# Shaping a minibinder against a NUDIX hydrolase

We start with a 63-residue minibinder, two helices joined by a loop, lying across a helix and the neighbouring strands and loops of a NUDIX hydrolase from Desulfuromonadia. Every structure and outcome here is a computed prediction; none was measured.

Target sequence: MTEQKQTVVVTCLIRNAAAEILLIRHFRRGWELPQGRVEAGEALTAAVHREVLEETGTLIELGPLAAVWTKICAPPATIFGFTGIYRSGELVPSEETPEVRWFSPNDALGLVTHQVNHDRLQTLLYHSGGVIQRAYQARPFTILGVCRTSGSKRENGADSF

Starting design: MSPREREDERRLQAFLREARRHFERRAERGLFKGMSPEAFERYADEYLERFGARVRRYNARER

Backbone model:
Amino acid sequence: MTEQKQTVVVTCLIRNAAAEILLIRHFRRGWELPQGRVEAGEALTAAVHREVLEETGTLIELGPLAAVWTKICAPPATIFGFTGIYRSGELVPSEETPEVRWFSPNDALGLVTHQVNHDRLQTLLYHSGGVIQRAYQARPFTILGVCRTSGSKRENGADSF
Amino acid sequence: MSPREREDERRLQAFLREARRHFERRAERGLFKGMSPEAFERYADEYLERFGARVRRYNARER
Repeated sequence: MTEQKQTVVVTCLIRNAAAEILLIRHFRRGWELPQGRVEAGEALTAAVHREVLEETGTLIELGPLAAVWTKICAPPATIFGFTGIYRSGELVPSEETPEVRWFSPNDALGLVTHQVNHDRLQTLLYHSGGVIQRAYQARPFTILGVCRTSGSKRENGADSF
Repeated sequence: MSPREREDERRLQAFLREARRHFERRAERGLFKGMSPEAFERYADEYLERFGARVRRYNARER
């Protein structure tokens, strides 16, 4: 008897003061955004901070949830995408992601060739508000549906003037 | 210990203190709900100890 389980993943597009994007290198998938599984009893944002520290050696100021991907095919997953701002820490790779580097947005778009990871990068890089929801299947990679949860106005207190 | 190694260690210790404060702010906001103060302290201590050991190994290879 097999229980079906949904894998919950977080990912984060991190920018520094030069507007560069932080990527990690996966041995099979190539360059990608920092990402990882949410652990039992762990809030999504705590998972982001933990994975970013583990994979890159950095501390960040986390922005709002920007996107959610639903992988419809097996094995199923839900991926929560955030943006963040680099605050401190020297880049230190992990044993499982042996490279971590800053790239310009254009270089990042060219380097991230895995289709799913490219979709994540593109979606987060050009995010302009609300929470974008994207459903997909992996073989072949196909976006099956897109919608935007209402987030017409980001309330920073200043934008309403 | 060489001057480079002492500098690396000073930078690491400063970062670990900052990282601990980062964890503490998350705990204050309830992001580690259900964890006693003592359990949280152990979690943070163990995590930062392992992280620091990894940084020291990385710095040693880069020397």

The binder's first helix gathers F15, E18, A19 and H22 around target L59. Its second sets Y47 and F51 against target L53, then continues to the target loop containing V92. At the edges, binder R11 and R57 form salt bridges with target E90 and E95. Each round alters the best design so far, our working design, and is judged against it.

## Round 1: E18->P and V55->R

In the first helix, binder E18 touches target L59 and hydrogen-bonds to S88. In the second, V55 rests on target V92.

The variant is predicted to bind far worse, and we drop it. No reliable placement emerges. Proline may disrupt the helix, or arginine may suit a nonpolar contact poorly.

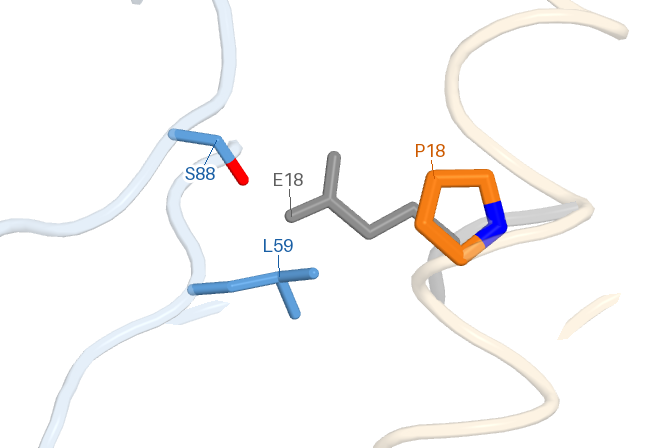
E18->P near target L59 and S88, with the old side chain gray, the new one orange and target residues blue. These views use one predicted model apiece and draw its polar contacts as dashes; only those that persist from model to model count as bonds in the text.

## Round 2: F15->Y and L31->V

Binder F15, on the first helix, nestles among target L53, L59 and G89, while loop residue L31 meets target A43.

The predicted effect is strongly negative, leaving the binding arrangement uncertain. Perhaps tyrosine's hydroxyl is costly in that nonpolar patch, though the loop change could contribute.

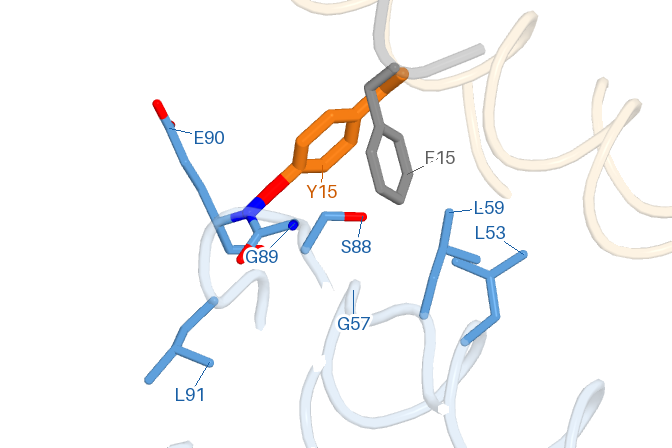
F15->Y among target L53, L59, G89 and their neighbours.

## Round 3: L31->F and Y43->W

Binder L31 lies against target A43, and Y43, in the second helix, only grazes target R50.

This is a better predicted binder and becomes the working design. F31 reaches target F161, while W43 has no lasting partner. Binder H22 and F23 gain contacts with target H49, and binder F32 with target A46. The larger rings may help settle this region, but we cannot credit either alone.

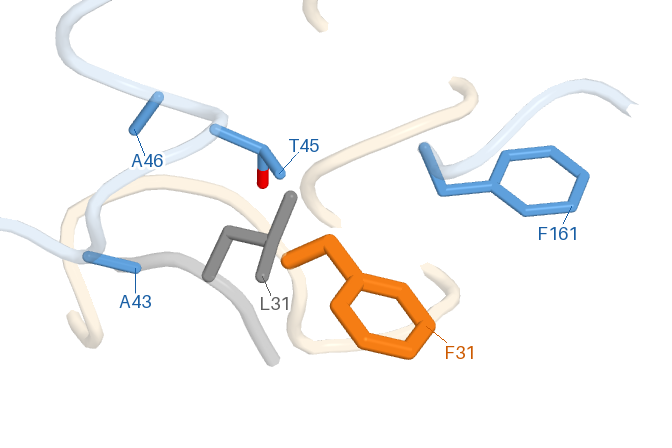
L31->F with target A43, T45, A46 and F161.

## Round 4: H22->W and F23->H

Both first-helix residues touch target H49. Binder H22 hydrogen-bonds to it and also meets target L59, while F23 leans on target L53.

We get a much poorer predicted binder, with no dependable pose, and keep neither change. Tryptophan plausibly crowds the site, while histidine makes a hydrophobic contact more polar.

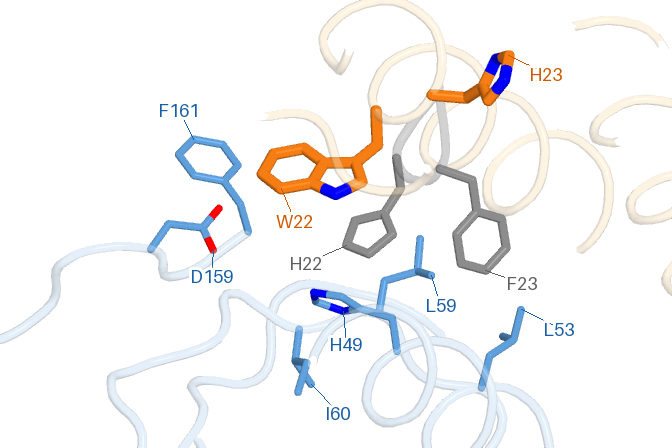
H22->W and F23->H laid onto the earlier pose, near target H49, L53 and L59.

## Round 5: F32->P and Y47->V

In the binder's loop, F32 covers target A46. Binder Y47 lies along target R50 and L53, hydrogen-bonding to E54 and the R50 backbone.

The pair is predicted to be tolerated, about level with the working design, which stays. The binder shifts: P32 skims target A43, T45 and A46, and V47 retains target R50. New contacts from binder H22 and F23 may offset the losses.

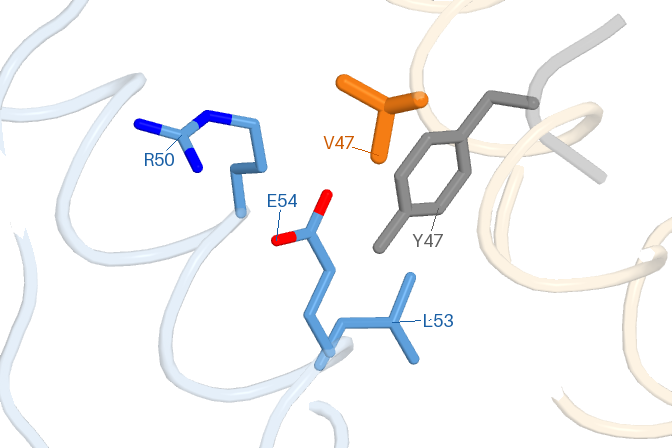
Y47->V beside target R50, L53 and E54.

## Round 6: F15->P and L48->N

Binder F15 occupies the patch formed by target L53, L59 and G89; second-helix L48 just brushes L53.

These changes are predicted to be severely damaging and are discarded. The complex has no trustworthy geometry. A likely cause is that proline removes the ring and strains the helix, although N48 may share the blame.

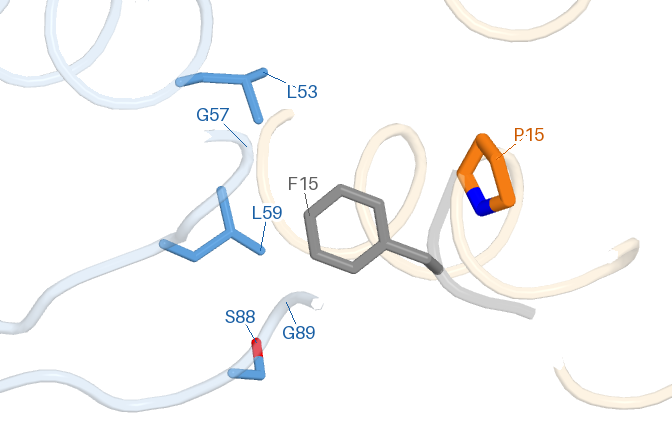
F15->P superimposed on the earlier pose, with target L53, L59 and G89.

## Round 7: F15->V and K33->R

Here the binder's F15 ring, against target L53, L59 and G89, changes along with loop residue K33, which lightly touches target G41.

The result is predicted to bind far worse, so we move on. It cannot be placed reliably. Valine may be too short for the patch; every substitution at 15 fits a preference for phenylalanine, though each had a companion change.

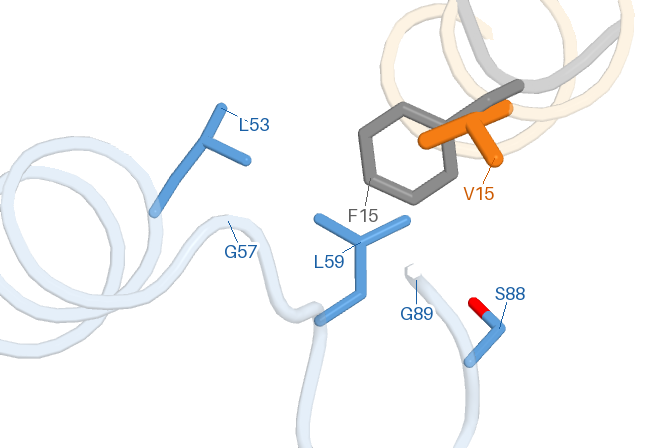
F15->V overlaid on the earlier pose, near target L53, L59 and G89.

## Round 8: R26->L and K33->P

On the first helix, binder R26 hydrogen-bonds to target H49, touches F161 and pairs with D159. Binder K33 sits at the fringe of target G41.

The predicted effect is positive, and we carry both forward. L26 rests on target H49, binder F32 and P33 meet target E42, and binder F31 and G34 form backbone-to-backbone hydrogen bonds with target A43 and G41. Proline may steady the loop, while leucine may cover H49 without burying a charge.

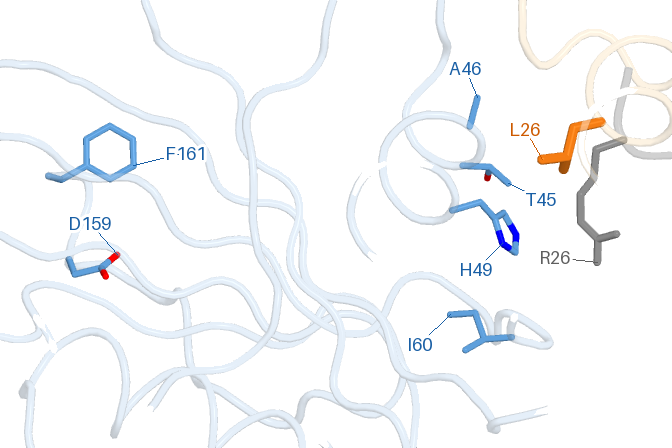
R26->L with target A46, H49, D159 and F161.

## Round 9: F31->N and L48->E

Binder F31 contacts target A43 and T45, with a backbone hydrogen bond to A43. Binder L48 hardly reaches target L53.

This variant is a poorer predicted binder and is set aside. In a shifted pose, N31 makes a backbone hydrogen bond to target T45, E48 finds no steady partner, and binder H22 leaves target H49. Losing hydrophobic bulk at either position could be the cost.

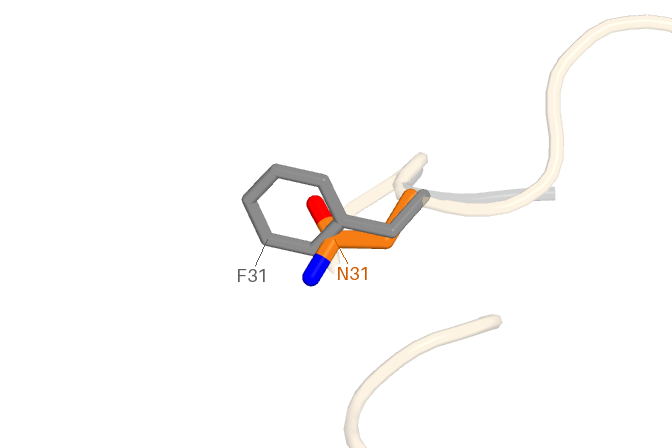
F31->N, with the old binder laid onto the new pose.

## Round 10: H22->V and F32->H

Binder H22 spans target H49 and L59, hydrogen-bonding to the former, and binder F32 lies over target E42 and A46.

The pair is predicted to be damaging, so we keep neither. V22 retains both neighbours but loses the hydrogen bond. H32 only brushes target G41 and A43, and nearby loop contacts fall away. Either loss might explain the outcome.

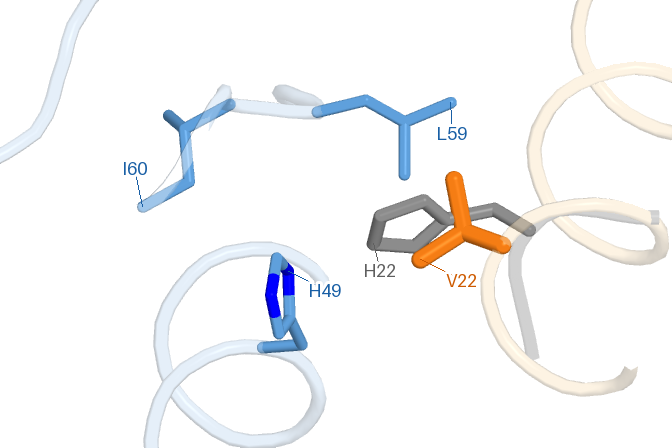
H22->V beside target H49, L59 and I60.

## Round 11: F31->R and F51->Y

Binder F31 adjoins target A43 and T45, while F51 presses against target L53 and G57.

The predicted effect is neutral, and the working design stands. The pose shifts much as in round 9, with R31 making a backbone hydrogen bond to target T45. Y51 keeps its contacts and adds target E54. A backbone interaction may allow quite different side chains at 31.

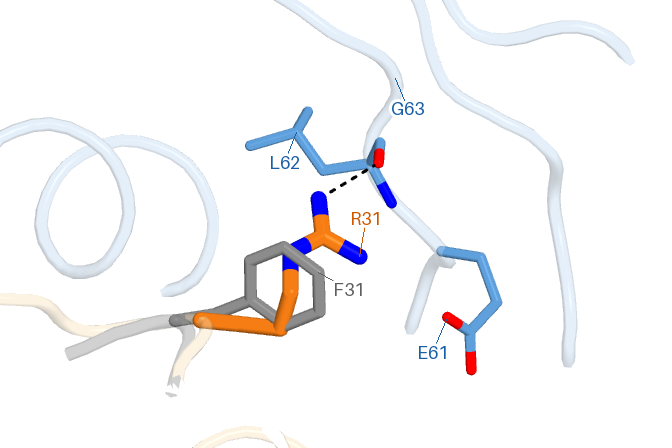
F31->R near target E61, L62 and G63, with the old binder laid onto the new pose.

## Round 12: F31->R and F32->P

These neighbours in the binder's loop together cover target E42, A43, T45 and A46.

The variant is predicted to bind worse and is not retained. R31 has no stable contact, P32 meets target G41, and binder G34 loses its backbone hydrogen bond. Each change was tolerated in another pairing, so removing both rings may leave the loop too little support.

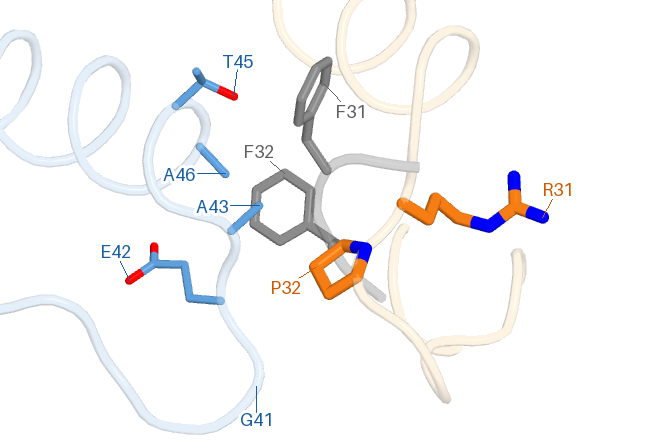
F31->R and F32->P with target G41, E42, A43, T45 and A46.

## Round 13: A19->Y and Y47->Q

Small binder A19 faces target L59. Binder Y47 touches target R50 and L53 and hydrogen-bonds to E54.

We obtain a far poorer predicted binder and leave it behind. Y19 reaches target L53, L59 and the H49 backbone, and Q47 keeps only target R50. Meanwhile, binder F23 loses target H49, R50 and L53. The bulky tyrosine may gain its contacts by displacing that neighbour.

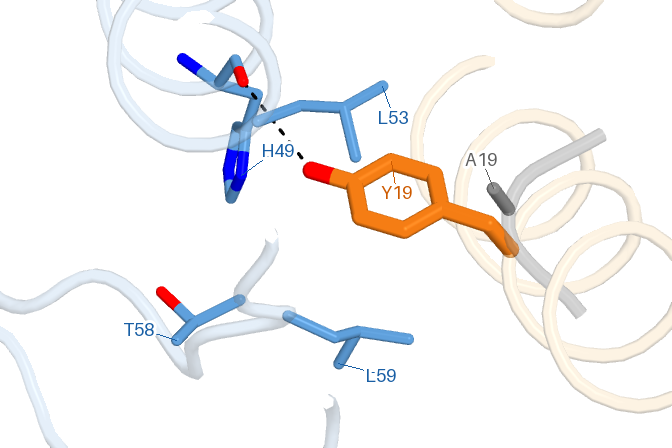
A19->Y among target H49, L53, T58 and L59.

## Round 14: M35->F and F51->W

Binder loop residue M35 skims target A40 and G41, and F51 sits over target L53 and G57.

The variant is predicted to bind about equally well and is not adopted. F35 settles on target G41, and W51 adds a hydrogen bond to the target L53 backbone, but binder R54 loses one to target P93. Gains and losses may cancel.

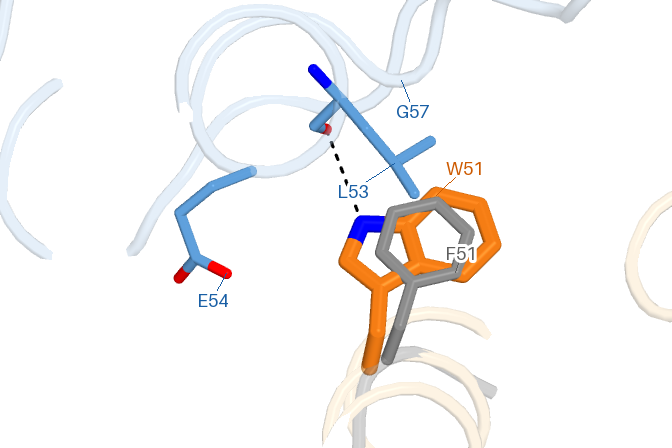
F51->W beside target L53, E54 and G57.

## Round 15: F23->Y and E46->D

Binder F23 contacts target H49, R50 and L53. Binder E46, on the second helix, has no consistent target partner.

The predicted effect is negative, and both changes are dropped. Y23 hydrogen-bonds to the target H49 backbone but loses target R50; D46 remains unengaged. Burying a hydroxyl may cost more than the bond returns, or aspartate may weaken the helix.

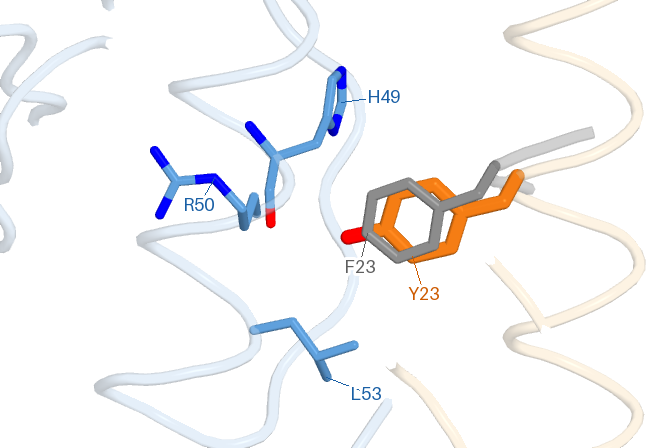
F23->Y with target H49, R50 and L53.

## Round 16: F31->L and Y47->V

Binder F31 holds the loop against target A43 and T45, while Y47 engages target R50, L53 and E54.

Together, the changes are predicted to be advantageous, and we keep them. L31 makes a backbone hydrogen bond to target T45, and V47 touches target R50. As the pose shifts, binder H22 bonds to the target I60 backbone, binder F23 reaches target L59, and binder R29 pairs with target E61. Rounds 9 and 11 gain those same contacts without improving, so contacts alone don't explain the benefit.

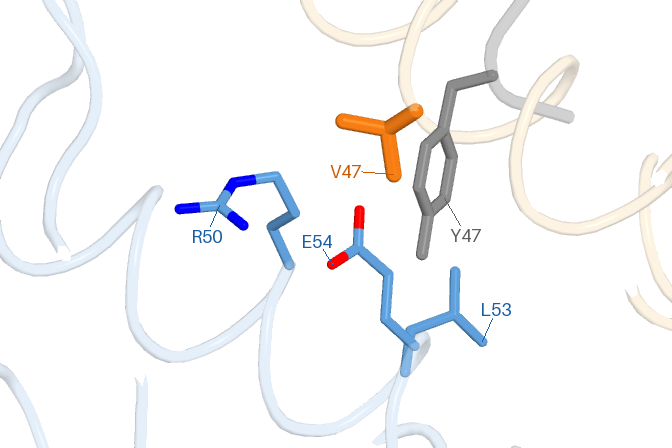
Y47->V near target R50, L53 and E54.

## The resulting design: R26->L, K33->P, Y43->W and Y47->V

Round 16 gives the best design overall, a far better predicted binder than the start, with a confidently modelled interface. Position 31 is back to leucine, and binder W43 now lies against target E42, A46 and R50, hydrogen-bonding to E42.

Final design: MSPREREDERRLQAFLREARRHFERLAERGLFPGMSPEAFERWADEVLERFGARVRRYNARER

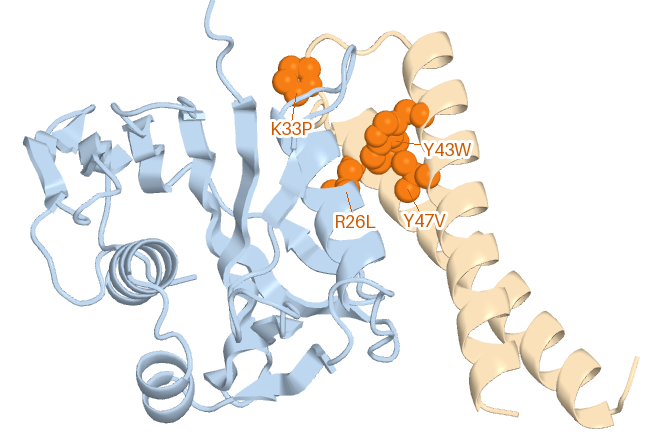
The whole final complex, target pale blue and binder pale orange, with side chains that differ from the start as orange spheres.

## What this target wants from a binder

Because changes come in pairs, preferences at single positions remain inferences. The predictions favor a hydrophobic centre over target L53 and L59: phenylalanine at binder 15 and 23, a small residue at 19, and an aromatic ring at 51. Beside it, they favor a hydrogen-bonding histidine at 22.

Toward the binder's loop, they favor leucine at 26 with proline at 33, phenylalanine at 32, tryptophan at 43, and leucine at 31 paired with valine at 47. Around the rim, the best model pairs binder R11, R29, R50 and R57 with target glutamates and rests binder Y58 on target V92 and P93.

The predictions argue against proline within the first helix's contact face, extra bulk at 19 or 22, polar rings at 15 or 23, and removing the large hydrophobic side chains at 31 and 32 together.